The surface our binder covers on small ribosomal subunit protein uS11, from Liberibacter, has two parts: an exposed strand edge and, beside it, a helix rich in arginine. Hydrophobic side chains lie between them.

Here is the target: MPKVEPVRIRNRERKNITSGIAYIESTFNNTRITITDVHGNTIAWSSPKVVGFSGSRKNSPFAAQVATEDCSKKAQAHGMSLLEVKVTGLGAGRDSAMRALRAIGFVIVSIRDITMIAHNGCRPRKRRRI

And here is the starting minibinder: HHHHQQQQRAAAAVAKGAEAEIDENGELVVHFLKPDLPYDAMIDFFIYLRRRLAGFSREEKLRRLRRIMRELRAQ

Backbone model:
């Protein structure tokens, strides 16, 4: 008899991170995609370099699409289906990355532009006393 | 051909299923209340609003956004 009994929800920590946040950071040189849970814990990230693009091809909309698909597959493995999308930057891959999220099958509940200080909060600057 | 009219009809349909606001930093936020809208239309709608609001102060963005949404929903 095959052991196809479904996962036991109550005791297998459903690992269903059903809702999350997709950050699309697009610069003129690159597009980075990060997907987190609702608490901000990174579930997956990717970029054109991670998926094999180099040089100026990293700036292309297609490179952003492929990187987004790569990141999204990992998030879907955790059961994610609902995303808030937060977008920053002016790079060419910004819009392509947004469209790629939907093509994978996520339900997008909101999109917003965000004002990110040129880094992810306080980039790893030494302990400044300021 | 029908790109302009199609765009306008798609934007109006999205506007009836979405809410838009300007946050305290002056940035655009769109919430989609009907997730079965055509996704490309949802993205085009966000980009459209971003373009219409670019370059204005937060206060002016608020006034323009309210006018734009009212006009789209009246279609």
């Amino acid at each position: 008899m095959p052991k196809v009994e479904p996962v036991r929800i109550r005791n297998r920590e459903r690992k269903n991170i059903t809702s999350g946040i997709a950050y699309i950071e697009s610069t003129f040189n690159n597009t980075r995609i990060t997907i987190t849970d609702v608490h901000g814990n990174t579930i997956a990230w990717s970029s054109p370099k991670v998926v094999g693009f180099s040089g100026s091809r990293k700036n292309s909309p297609f490179a952003a699409q492929v990187a987004t698909e790569d990141c999204s597959k990992k998030a879907q493995a955790h059961g994610m289906s609902l995303l808030e999308v937060k977008v920053t930057g002016l790079g060419a891959g910004r819009d392509s990355a947004m469209r790629a999220l939907r093509a994978i099958g996520f339900v997008i509940v909101s999109i917003r532009d965000i004002t990110m200080i040129a880094h992810n909060g306080c980039r790893p600057r030494k302990r400044r006393r300021i | 051909h029908h790109h302009h009219q199609q765009q306008q009809r798609a934007a109006a349909a999205v506007a009836k299923g979405a809410e838009a606001e300007i946050d305290e930093n002056g940035e655009l936020v769109v919430h989609f209340l009907k997730p079965d809208l055509p996704y490309d239309a949802m993205i085009d709608f966000f980009i459209y609003l971003r373009r219409r609001l670019a370059g204005f102060s937060r206060e002016e963005k608020l006034r323009r956004l309210r006018r734009i949404m009212r006009e789209l929903r009246a279609q």

Every structure and every effect on binding that follows is computed, and none has been tested by experiment.

The binder's second strand pairs with the target's edge, with L28, V30 and F32 making backbone hydrogen bonds to target D113, I111 and V109. The binder's second helix lies against target R94, D95, M98 and R99. Throughout, residues numbered up to 75 are the binder's, and higher ones are the target's. Each variant is compared with the parent sequence, the best design so far.

We begin with D40W + I43F. D40 forms a salt bridge with target R99, and I43 rests against M98 and R99. The variant ranks far worse. W40 only grazes R99 and F43 keeps just M98, so the loosened hold on that arginine is a likely cause.

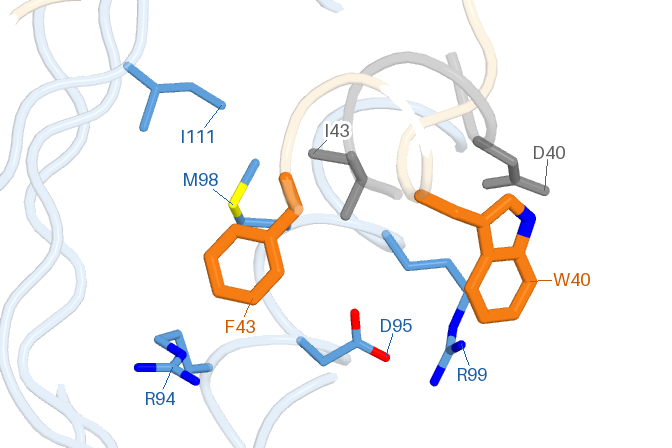
D40W + I43F near target M98 and R99, with old side chains gray, new ones orange and target residues blue. In every panel, a dashed line is a polar contact in that particular model; the text goes by what most predictions agree on, which may be fewer bonds.

Next is D23L + Y39L. D23, in the first strand, brushes target R112, while loop residue Y39 lies against R99 and R102. Predicted affinity decreases. L23 now leans on R112, and L39 touches only R102. Other contacts shift too, and neither swap can be singled out.

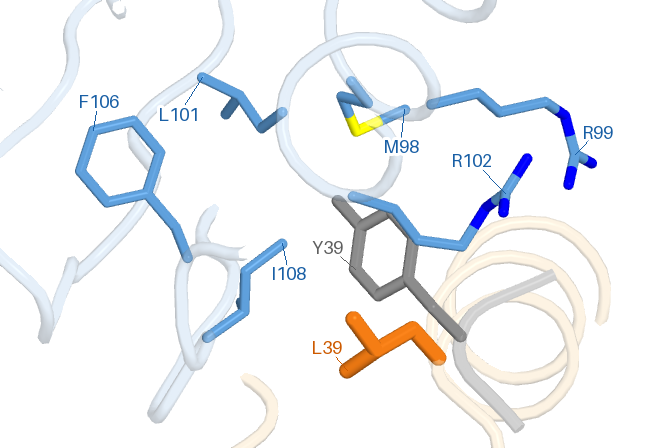
Y39L beside target R99, R102 and I108.

G17H + D36N changes a first-helix residue and a loop residue, neither in steady contact with the target. This variant ranks better and becomes the parent sequence. The new residues make no steady contact either. Binder M42 gains target I108 and Y39 leaves R99, but the contacts offer no clear explanation.

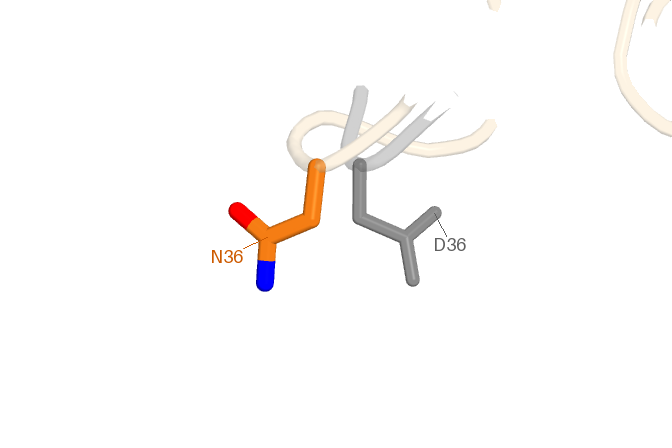
D36N, with no target residue near enough to draw.

Now take E27N + D44K. E27, on the pairing strand, touches target D113 and I114 and hydrogen-bonds to T115; D44, on the second helix, bridges to R99. The result is predicted to bind far more weakly. N27 makes only glancing contacts, K44 has no steady partner, and the D40 bridge disappears too. A lysine facing R99 plausibly repels it, though both swaps may contribute.

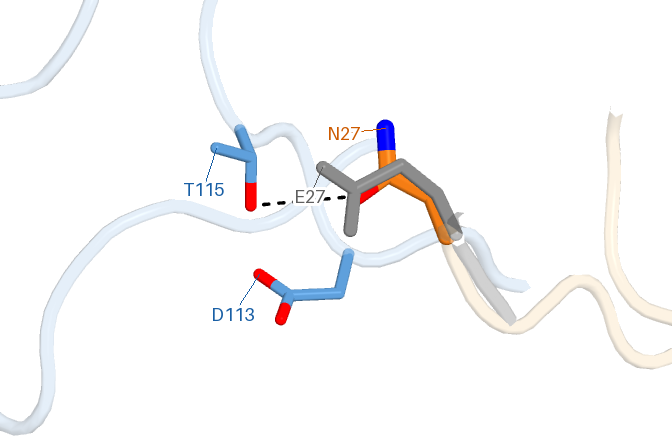
E27N near target D113 and T115, with the old binder overlaid on the new pose.

In L28K + P35Q, the leucine pairs its backbone with target D113, and the loop proline sits against V107. The variant ranks far worse. It cannot be placed reliably on the target, so there are no new contacts to interpret.

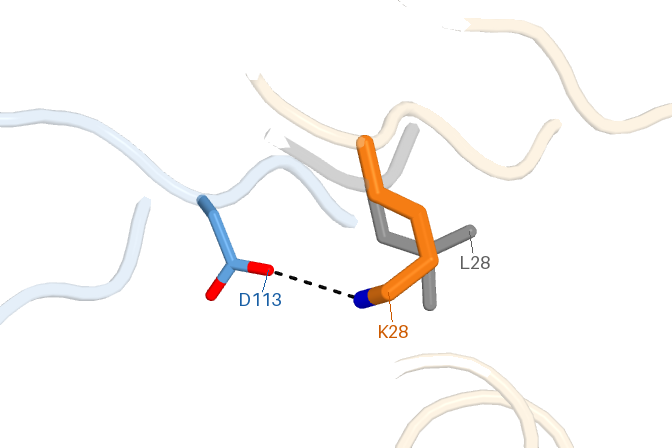
L28K beside target D113.

Consider V30F + R50M. V30 pairs with target I111, while R50, on the second helix, bridges to D95 and D113 despite lying against the positive R94. Predicted affinity decreases sharply. F30 keeps the backbone bond, and M50 touches R94 and D113. Methionine cannot form salt bridges, which may explain the loss.

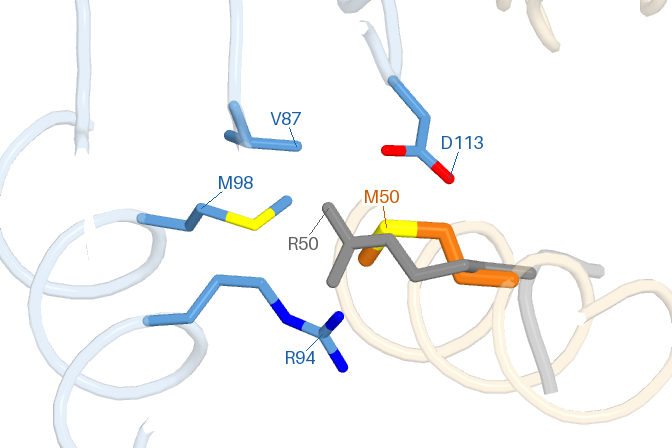
R50M near target R94 and D113, with the old binder overlaid on the new pose.

D44E adds one methylene to an acid that bridges to target R99. This variant is predicted to bind much more weakly. E44 scarcely reaches R99, and D40 loses its bridge as well. Since the charge is unchanged, geometry appears to matter here.

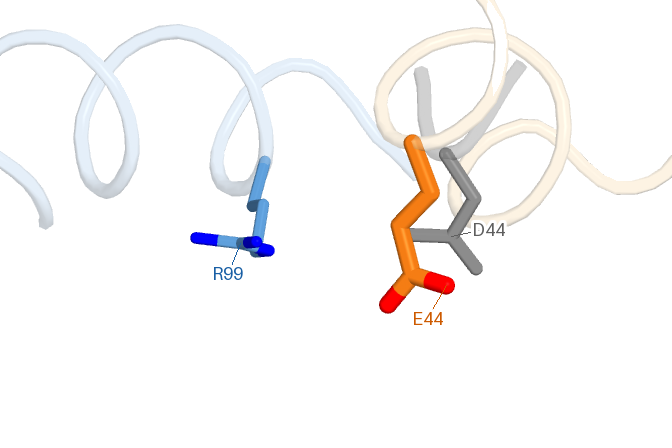
D44E beside target R99.

D40Q + I47R replaces the other acid on target R99 and a helix isoleucine that touches D95. It ranks far worse, and its placement on the target is uncertain. Removing an acid and adding a base probably suits this arginine-rich helix poorly.

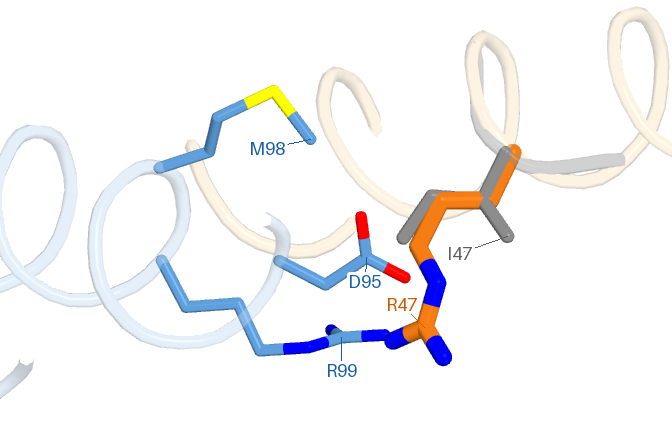
I47R near target D95, M98 and R99, with the variant overlaid on the earlier pose.

Y39G removes a loop side chain that currently lies against target R102 and A103. Predicted affinity increases, and we carry the swap forward. G39 makes a backbone hydrogen bond to R102, and D40 settles against R99. Glycine may let the main chain approach more closely.

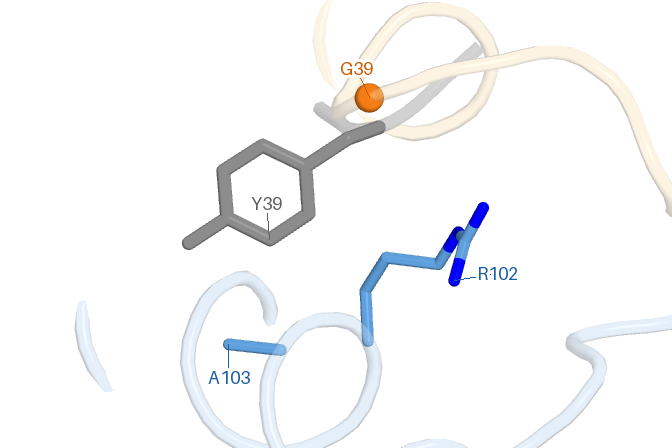
Y39G beside target R102 and A103.

With F46L we turn to a helix residue whose ring touches target V87, I111, R112 and D113. The variant is predicted to bind far more weakly. L46 contacts M98 and I111 but misses the rest. Leucine is hydrophobic too, yet seems too small to span this patch.

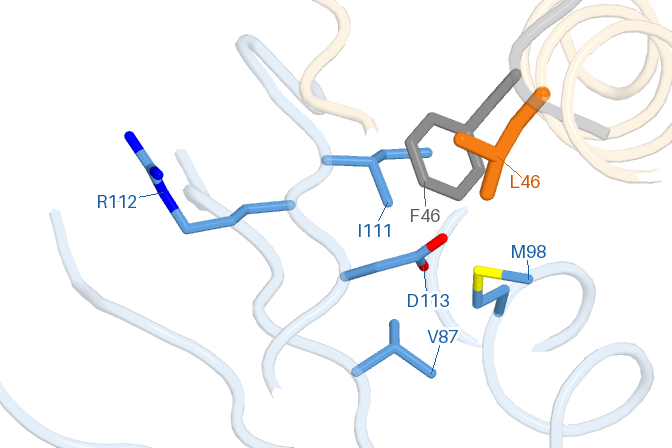
F46L among target V87, M98, I111, R112 and D113.

L28F returns to the strand residue paired with target D113. The ranking is about the same, so the parent sequence stays. F28 keeps the hydrogen bond, probably because it runs through the backbone and either side chain allows it.

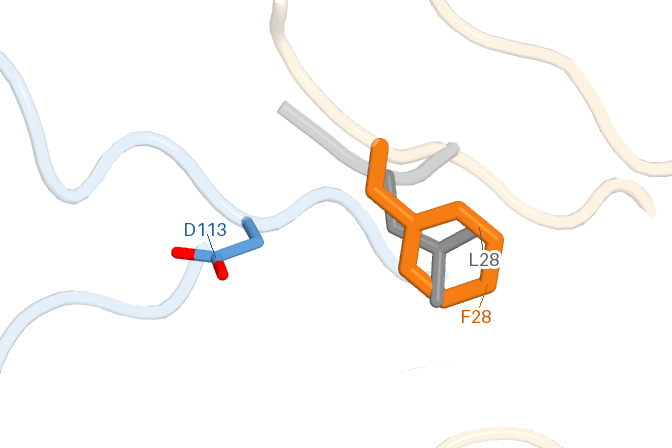
L28F beside target D113, with the old binder overlaid on the new pose.

In M42W + F46G, the helix methionine only skims target R102, I108 and I111, while F46 covers the patch we just saw. Predicted affinity decreases greatly. W42 presses against M98, R102, I108 and I111, but G46 has no steady contact. Added bulk nearby apparently cannot replace the missing ring.

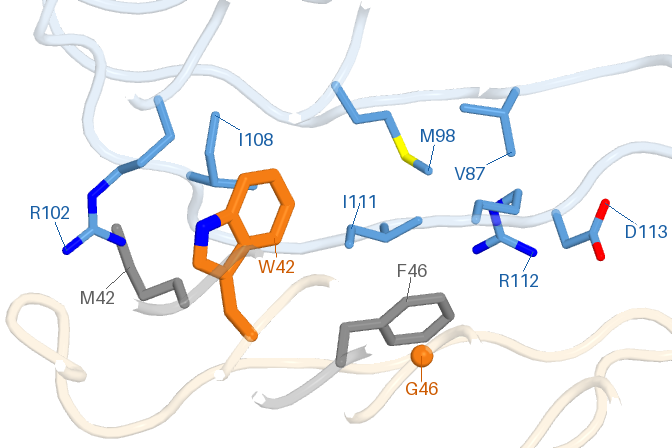
M42W + F46G near target V87, M98, R102, I108 and I111.

Then comes E27G + L62K. E27 sits against the like-charged target D113, and L62, in the third helix, has no steady target contact. Predicted affinity is essentially unchanged, and this variant is set aside. G27 just brushes D113, K62 stays off the interface, and binder D23 gains a bridge to R112. The glutamate seems dispensable.

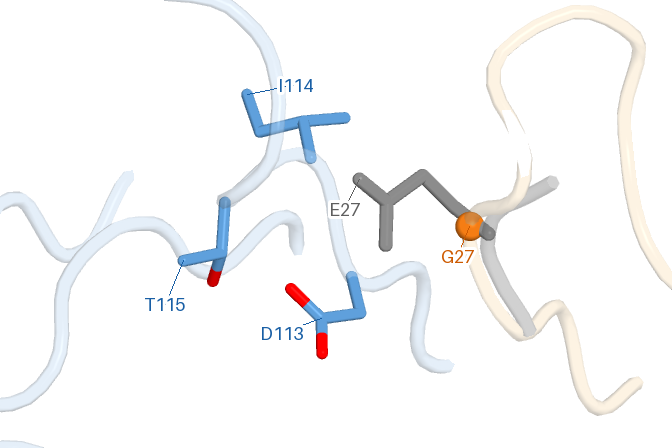
E27G beside target D113, I114 and T115.

P35R + G39I alters the loop, where P35 touches target V107 and V109 and G39 hydrogen-bonds to R102. It ranks about level with the parent sequence, which we keep. R35 lies against L82 and V107, and I39 against R102 and I108. New packing may offset the lost hydrogen bond.

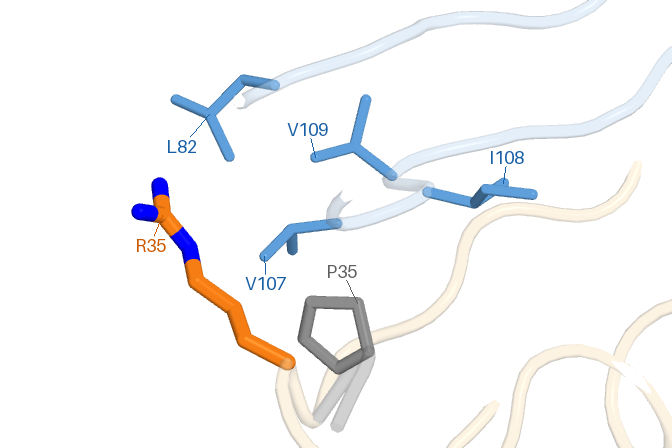
P35R near target L82, V107 and V109.

E27G + M42E removes the acid beside target D113 and replaces the methionine skimming R102, I108 and I111. The variant is predicted to bind more tightly and becomes the parent sequence. E42 forms a salt bridge with R102, G27 hardly meets D113, and D23 again bridges to R112. Because E27G made little difference alongside L62K, the R102 bridge is the likelier source of the gain, although M42E is not tested alone.

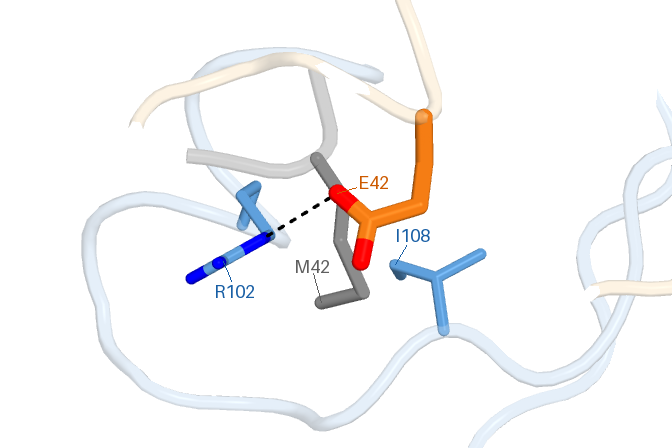
M42E beside target R102 and I108.

K61M changes a third-helix lysine with no steady target contact. Predicted affinity holds about level, and the swap is not kept. M61 finds no steady partner either, which probably explains the indifference.

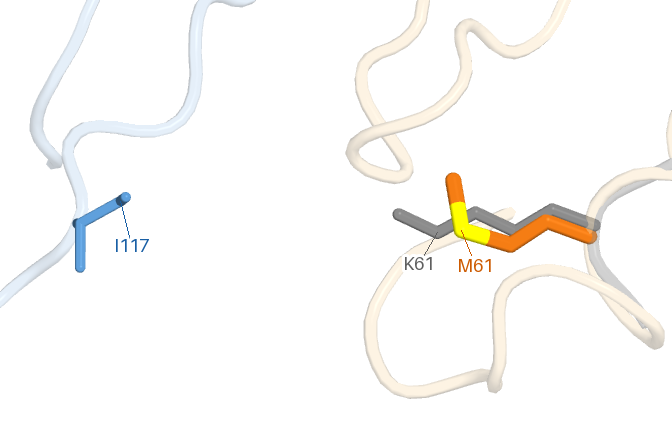
K61M with target I117.

The best design overall carries G17H + E27G + D36N + Y39G + M42E. It ranks far better than the start, and its interface is modelled with confidence.

Its sequence is: HHHHQQQQRAAAAVAKHAEAEIDENGGLVVHFLKPNLPGDAEIDFFIYLRRRLAGFSREEKLRRLRRIMRELRAQ

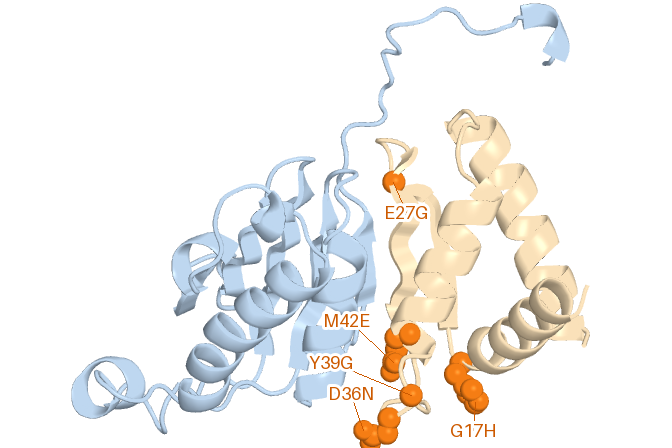
The final complex, with the target pale blue, the binder pale orange and side chains that differ from the start as orange spheres.

So what does this target want? The predictions favor a binder strand that pairs with target V109, I111 and D113 through the backbone at positions 32, 30 and 28, with either leucine or phenylalanine at 28. They favor phenylalanine at 46 over the patch around target V87, M98 and I111, flanked in the best design by I43 and I47.

Around that core, they favor matched charges: aspartates at 40 and 44 for target R99, probably glutamate at 42 for R102, and probably arginine at 50 for D113. Glycine at 39 offers R102 a backbone hydrogen bond. The clearest things to avoid are shrinking F46 and lengthening D44, and the paired swaps also argue against removing acids or adding positive charge near target R99.